# An antibody Fv against a Xanthomonas RelE/ParE family toxin

The target is a type II toxin-antitoxin system RelE/ParE family toxin from Xanthomonas, possibly one domain of it: MALNYEQDALNDLKEIIRYGAENGLPSPQAYVAQLMASITVIAANPLIGRVGRVAGTRELVIAKTPYIAVYQVSGPNNANQDVRRVLHGSQKWP

The starting Fv, numbered sequentially along each chain: VH: QLQLQESGPGLVKPSETLTLTCTVSGGSDPWSIYLWVWIRQPPGKGLEWIGHIDQFGRPFYNPSLKSRVTVSVDTSKNQFSLKLNSVAATDTALYYCARMDIYNGKRVRVIWGQGTLVTVSS VL: QSALTQPASVSGSPGQSITISCTGTSSDVEDLDRVSWYQQHPGKAPELMIYKVSKRPSGVSDRFSGSKSGNTASLTISGLQAEDEADYYCSSHANSDSVVFGGGTKLTVL

The predicted pose of the binder on its target:
Amino acid sequence: MALNYEQDALNDLKEIIRYGAENGLPSPQAYVAQLMASITVIAANPLIGRVGRVAGTRELVIAKTPYIAVYQVSGPNNANQDVRRVLHGSQKWP
Amino acid sequence: QLQLQESGPGLVKPSETLTLTCTVSGGSDPWSIYLWVWIRQPPGKGLEWIGHIDQFGRPFYNPSLKSRVTVSVDTSKNQFSLKLNSVAATDTALYYCARMDIYNGKRVRVIWGQGTLVTVSS
Amino acid sequence: QSALTQPASVSGSPGQSITISCTGTSSDVEDLDRVSWYQQHPGKAPELMIYKVSKRPSGVSDRFSGSKSGNTASLTISGLQAEDEADYYCSSHANSDSVVFGGGTKLTVL
Repeated sequence: MALNYEQDALNDLKEIIRYGAENGLPSPQAYVAQLMASITVIAANPLIGRVGRVAGTRELVIAKTPYIAVYQVSGPNNANQDVRRVLHGSQKWP
Repeated sequence: QLQLQESGPGLVKPSETLTLTCTVSGGSDPWSIYLWVWIRQPPGKGLEWIGHIDQFGRPFYNPSLKSRVTVSVDTSKNQFSLKLNSVAATDTALYYCARMDIYNGKRVRVIWGQGTLVTVSS
Repeated sequence: QSALTQPASVSGSPGQSITISCTGTSSDVEDLDRVSWYQQHPGKAPELMIYKVSKRPSGVSDRFSGSKSGNTASLTISGLQAEDEADYYCSSHANSDSVVFGGGTKLTVL
């Protein structure tokens, strides 16, 4: 099983760090590491997210945060998971 | 409207443990990034940050108090708490709980409780 | 004591502008790009007036403005009113995770 991040998702995480640092979020890099740790539940349960707004995607609301991981599953038994975006729940998307 | 209310003892004896609870009521903004904060103010003195705890339960403490302080959250009761061990007269203060909202692309705000006076005396 | 130094008091007359300074005094204080200002009336909780040097929360009058130059941040109150009489505190980070307050400034409106 492999959980991967697309470049757009990595850029989203960097923006969370930048915004957090500017606005007084303590240890924003560690905050994002915690977010990524929470997203790893997808590897254990690839279908945990709801069916997403974009065909072929799923969406996981990351517990106790305003963030949503948009991801795809593929391969035999959903063994591959690709995180496409990590968005604030109030952002317009797609 | 989000509201915060401190509760706990008004009087604590030296060397004992002070425990304060902040009860949160009213609507919440599910789309905020936020901290639960404890700040105190000795009578006639300035503000001192005690510590805070984030949405993931990560605590952060004033280094001068770190050895004696614990901040915690009980989301099932909509409460967060301060525990300060081994109190002394210098811990006499007005204790505030607060919520600091950090919005992605939005303005920052801070919502305060009314404060509760704690006196450390024999 | 504090890594942020404020004057103990300032005063002004109604209608004047006044400025309160907040100077970083320790290498442990991050640059002043994240300075906040709080107003506290007697017997009341503090209220956030300025964050990130110059930004106002919703509901704060545009008579309150913030700026910085070098290691000094400033809160300016224009059109001074009797209700502005209060204690004012700056705050900033004193490393990545610590918060410090200045010692406070008592503003008297004459």

The site comprises the target's Gly24–Ser27 loop, its flanking helices, and patches around Pro66 and His88. All structures and outcomes here come from a structural model, so they are plausible but untested. Each round builds on the best design so far, the parent.

## The Pro26 loop and its surroundings

Round 1 combines heavy-chain F60R with light-chain Y51F/D97S. Phe60 rests on target Pro26, Tyr51 grazes target Asn23, and Asp97 hydrogen-bonds to target Ser27. These substitutions leave the Fv a much weaker predicted binder. It cannot be placed reliably, perhaps because the loop loses both aromatic and polar partners.

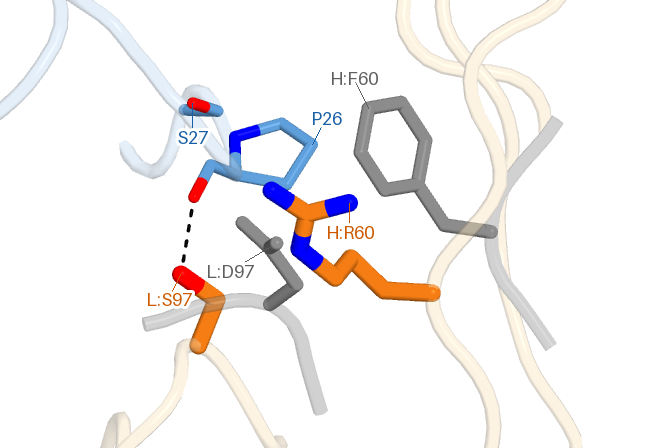
Light-chain D97S and heavy-chain F60R beside target Pro26 and Ser27, with old side chains gray, new ones orange and target residues blue. Here and below, any dashes link polar atoms that lie close in one sampled model; the discussion ignores those that don't recur across predictions.

Round 2 makes heavy-chain W31N/F56L. Trp31 lies against target Pro66, His88 and Gly89, and Phe56 against target Tyr31, Gln34 and Thr65. Here predicted binding gets much better, and the variant becomes the parent. Asn31 keeps the backbone hydrogen bond to target His88 and reaches Ser90, while Leu56 adds target Lys64. Smaller side chains may fit more easily, though neither can be credited alone. The gain comes despite a lost salt bridge between light-chain Lys52 and target Glu22.

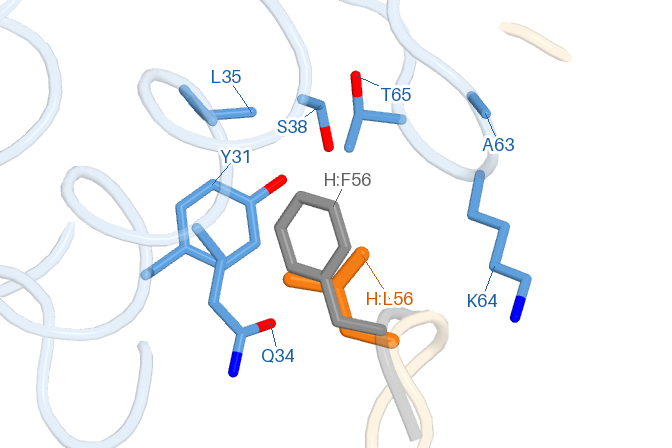
Heavy-chain F56L beside target Tyr31, Gln34, Lys64 and Thr65.

Round 3 tries heavy-chain N31R/Q55A/R58I. Asn31 meets target His88 and Ser90, and Gln55 skims target Lys64. Arg58 hydrogen-bonds to the target backbone at Pro26 and Ser27 and leans on Tyr31 and Gln34. This variant should bind far less avidly than the parent. No dependable pose emerges, but isoleucine's inability to replace those hydrogen bonds is one possible cause.

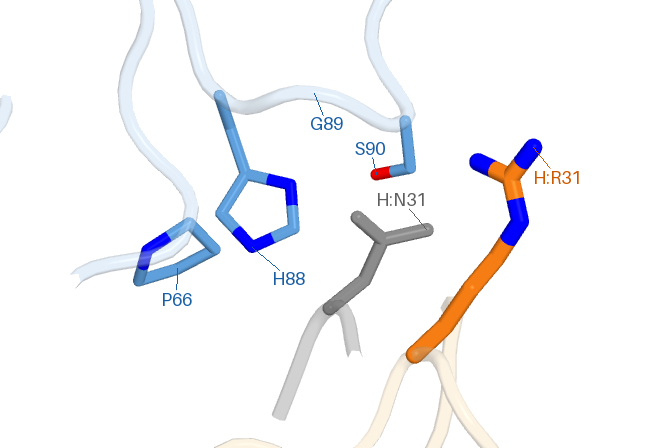
Heavy-chain N31R, laid onto the parent's pose, near target Pro66, His88 and Ser90.

## The Tyr19 helix and the Pro66 patch

Round 4 pairs heavy-chain Y103F with light-chain K52Y. Tyr103 contacts target Tyr19 and His88, and Lys52 hydrogen-bonds to target Asn23. With these substitutions, recognition is expected to deteriorate sharply. Phe103 keeps the same neighbours, whereas light-chain Tyr52 moves to target Ala21 and Glu22. Either the lost hydrogen bond or the missing heavy-chain hydroxyl could be responsible.

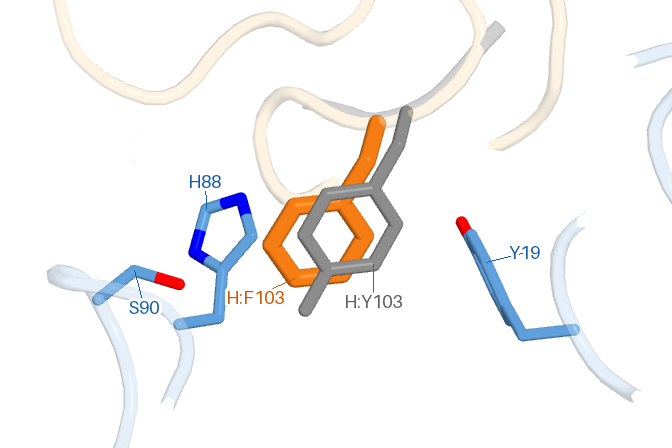
Heavy-chain Y103F beside target Tyr19, His88 and Ser90.

Round 5 makes heavy-chain S32Y/H52Y/Q55D. His52 sits on target Pro26, while Ser32 and Gln55 only brush target Pro66 and Lys64, respectively. The set leaves the Fv a stronger predicted binder and is carried forward. The new residues keep the same partners, so their contacts do not explain the gain. Elsewhere, heavy-chain Ile102 picks up target Tyr19 and heavy-chain Val108 picks up target Asn23, suggesting some resettling.

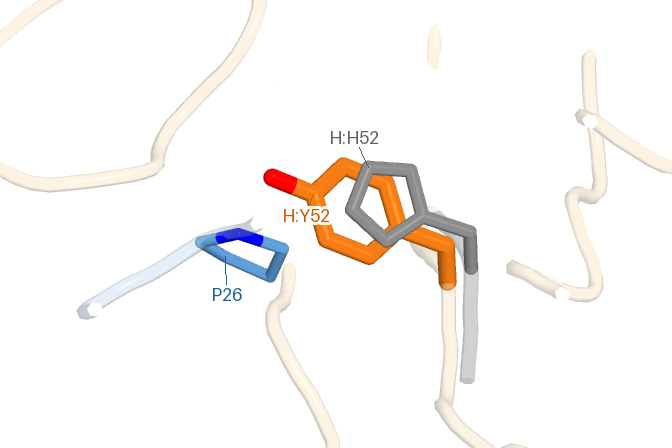
Heavy-chain H52Y beside target Pro26.

Round 6 combines heavy-chain N31L/Y32V with light-chain S96K. Asn31 engages target His88, Tyr32 grazes target Pro66, and Ser96 has no lasting partner. Modelled binding gets much worse. With no trustworthy pose, it is only a guess that leucine suits the polar surroundings of target His88 poorly.

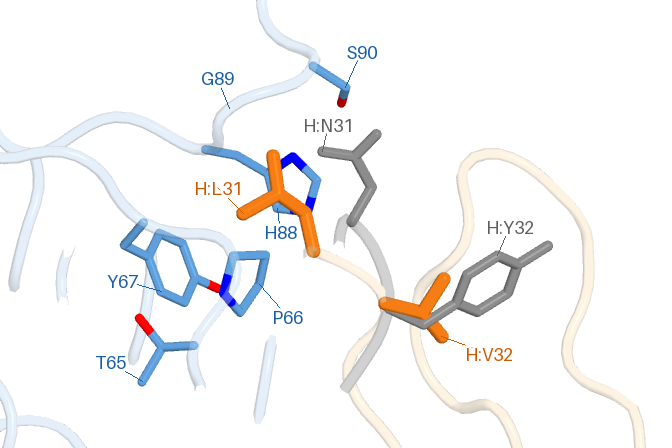
Heavy-chain N31L/Y32V, laid onto the parent's pose, near target Pro66, Tyr67 and His88.

Round 7 tries heavy-chain L56F/I102P/N104R. Leu56 touches target Tyr31 and Gln34, Ile102 touches target Tyr19 and Asn23, and Asn104 bonds through its backbone to target Tyr19. The variant should bind far less avidly than the parent. Its placement is uncertain; proline may distort CDR-H3, and the restored phenylalanine may add to the cost.

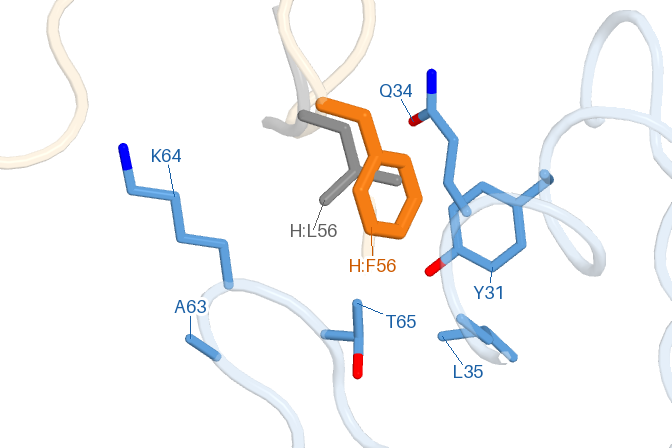
Heavy-chain L56F, laid onto the parent's pose, near target Tyr31, Gln34 and Thr65.

Round 8 makes heavy-chain Y32S/D55Q/M100R, returning positions 32 and 55 to their starting residues. The outgoing side chains make only glancing contacts: Tyr32 with target Pro66, Asp55 with target Lys64, and Met100 with target Asn23 and Gly24. Recognition is predicted to improve, and this becomes the parent. Arg100 also remains peripheral, but light-chain Arg34 gains a hydrogen bond to the target's Ala21 backbone and contact with Glu22. A more positive surface may suit that acidic helix end, though the arginine is not tested alone.

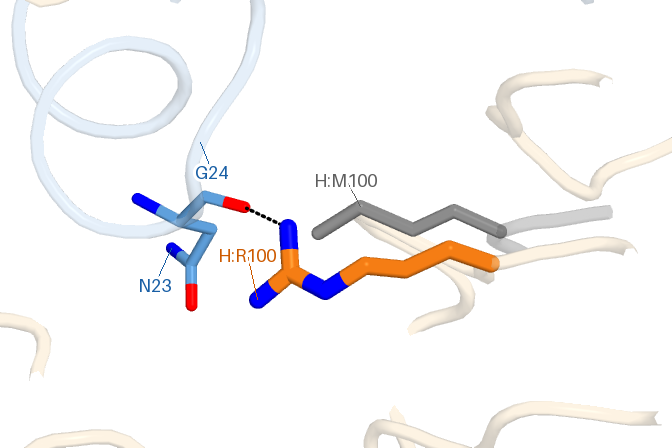
Heavy-chain M100R beside target Asn23 and Gly24.

## The loop backbone and the Tyr31 helix

Round 9 tries heavy-chain P30V/N31Y/R58Q. Pro30 skims target Pro66, Asn31 meets target His88 and Ser90, and Arg58 bonds to the target's loop backbone. The combination leaves a much weaker predicted binder, with no settled pose. Bulk at position 31 and glutamine's shorter reach are both plausible causes.

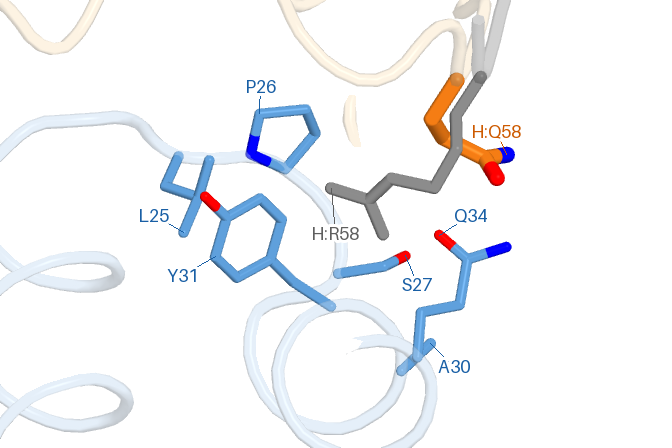
Heavy-chain R58Q, laid onto the parent's pose, near target Pro26, Ser27, Tyr31 and Gln34.

Round 10 makes heavy-chain Y52H/R58N, replacing residues that both engage target Pro26. Computed binding gets much worse, and the complex cannot be modelled reliably. Since earlier parents dock with heavy-chain His52, losing the arginine is the likelier cause.

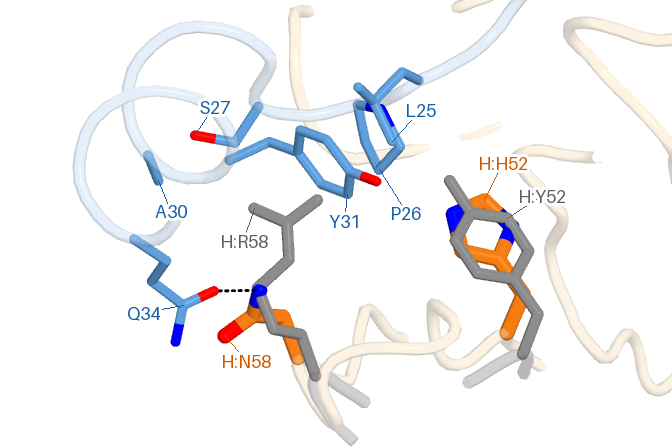
Heavy-chain Y52H/R58N beside target Pro26, Ser27 and Tyr31.

Round 11 joins heavy-chain R58I to light-chain K52H/D97S. Arg58 and Asp97 both hydrogen-bond to target Ser27, and Lys52 lies against target Asn23. This Fv should bind far less avidly than the parent. Ile58 reaches only target Ala30, and Ser97 merely brushes target Pro26. Light-chain His52 bonds to the target's Glu22 backbone, which apparently cannot make up for the bonds lost at the loop.

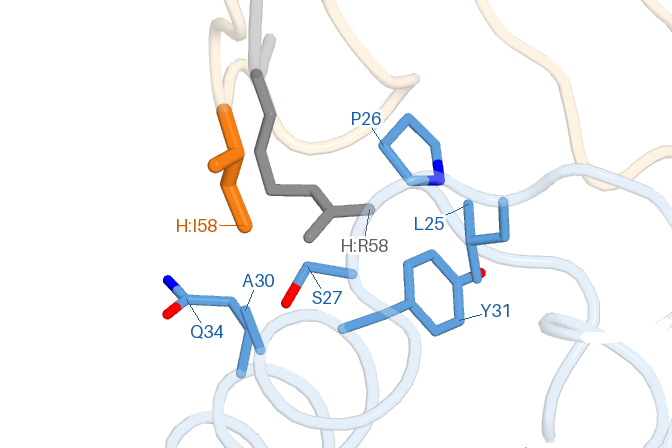
Heavy-chain R58I beside target Pro26, Ser27 and Ala30.

Round 12 tries heavy-chain I33H/L35Y/R58M. Ile33 covers target Pro66 and Tyr67, while Leu35 and Arg58 converge on target Pro26. Recognition is expected to deteriorate greatly. The pose shifts: His33 meets target Ala63 and Lys64, Tyr35 has no stable partner, and Met58 slides toward target Tyr19 and Leu25. Added bulk and lost hydrogen bonds probably push the Fv out of register.

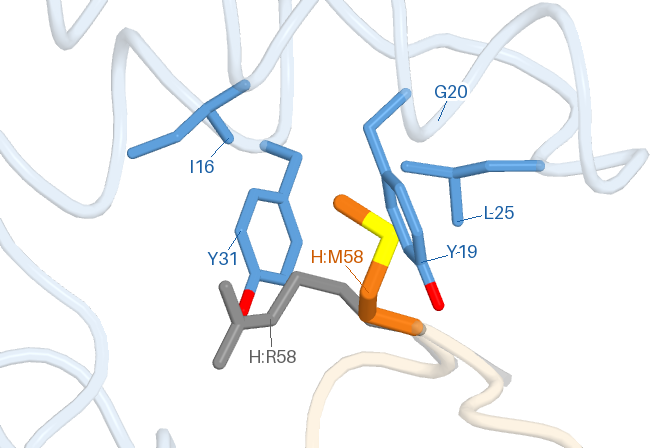
Heavy-chain R58M, with the parent laid onto the new pose, near target Tyr19, Gly20, Leu25 and Tyr31.

## Around Asn23 and Gly24

Round 13 combines heavy-chain L35Q with light-chain R34L/D97M. Leu35 rests on target Pro26, Arg34 engages target Ala21 and Glu22, and Asp97 bonds to target Ser27. The result is a much weaker predicted binder. Leu34 finds target Asn23 and Gly24, but Gln35 and Met97 scarcely reach the loop. The chemistry seems inverted, with nonpolar groups replacing hydrogen-bond partners and a polar one facing proline.

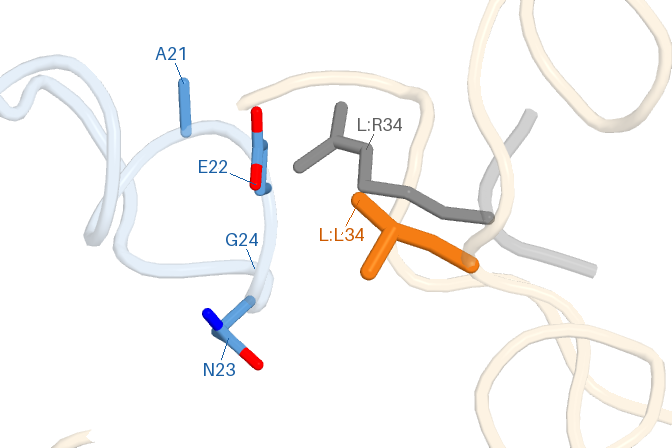
Light-chain R34L beside target Ala21, Glu22, Asn23 and Gly24.

Round 14 makes heavy-chain N31W/R58L/R100Q. Asn31 meets target His88, Arg58 holds the target's loop backbone, and Arg100 grazes target Asn23 and Gly24. Predicted binding gets much worse. The Fv docks differently, with Trp31 on target Ala63, Leu58 on target Tyr19 and Leu25, and Gln100 lacking a steady partner. Leucine, like methionine, seems to find hydrophobic neighbours without preserving the orientation.

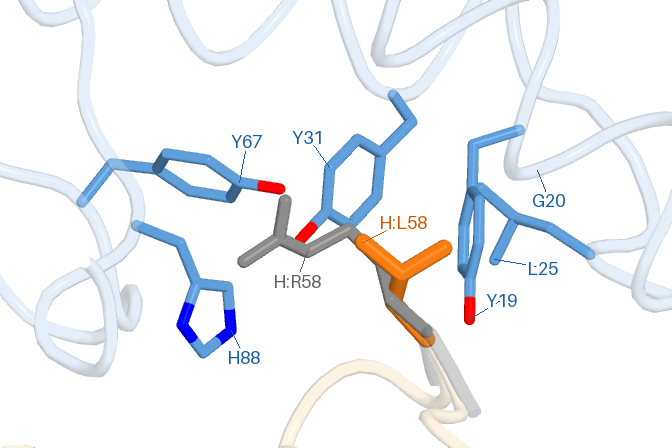
Heavy-chain R58L, with the parent laid onto the new pose, near target Tyr19, Leu25 and Tyr31.

Round 15 tries heavy-chain F60Y/R100E/I102H. Phe60 contacts target Pro26 and Ser27, Arg100 skims target Asn23 and Gly24, and Ile102 lies along target Asn23–Leu25. The variant should bind far less avidly than the parent. No reliable pose results, but greater polarity against the loop and negative charge near target Glu22 could both contribute.

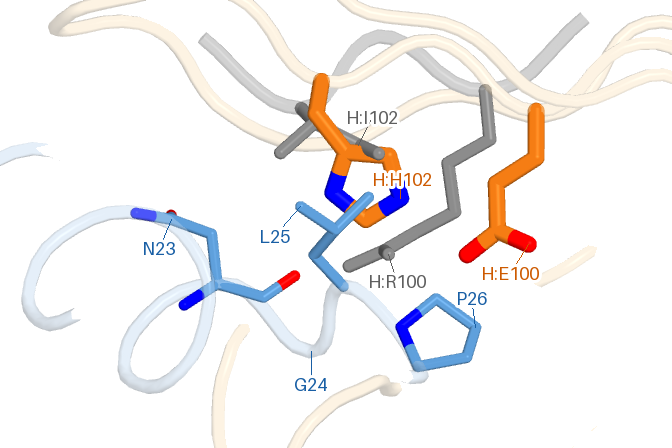
Heavy-chain R100E/I102H beside target Asn23, Gly24, Leu25 and Pro26.

## The whole interface

The best of the series is the round 8 design, which carries heavy-chain W31N/H52Y/F56L/M100R and an unchanged light chain. Its interface is modelled with confidence, and its predicted binding is far better than the starting design's.

Its sequence: VH: QLQLQESGPGLVKPSETLTLTCTVSGGSDPNSIYLWVWIRQPPGKGLEWIGYIDQLGRPFYNPSLKSRVTVSVDTSKNQFSLKLNSVAATDTALYYCARRDIYNGKRVRVIWGQGTLVTVSS VL: QSALTQPASVSGSPGQSITISCTGTSSDVEDLDRVSWYQQHPGKAPELMIYKVSKRPSGVSDRFSGSKSGNTASLTISGLQAEDEADYYCSSHANSDSVVFGGGTKLTVL

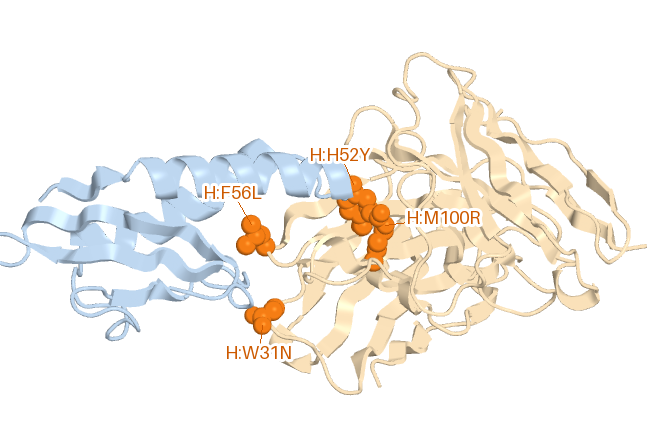
The final complex, with the target pale blue, the binder pale orange and side chains that differ from the start as orange spheres.

The predictions favor a binder that surrounds target Pro26 with aliphatic and aromatic side chains (heavy-chain Leu35, Tyr52 and Phe60) and hydrogen-bonds to that loop through heavy-chain Arg58 and light-chain Asp97. Every variant lacking either charged residue fares much worse, although each carries other substitutions too.

Along the target's Tyr19–Leu25 stretch, they favor heavy-chain Ile102 and Tyr103 for packing, with basic side chains at heavy-chain 100 and light-chain 34 and 52. Elsewhere they prefer moderate size: heavy-chain Asn31 by target His88, Ile33 on target Pro66, and Leu56 against target Tyr31. The combinations they disfavor put bulk at heavy-chain 31, proline or histidine at heavy-chain 102, or shorter, uncharged residues in place of heavy-chain Arg58.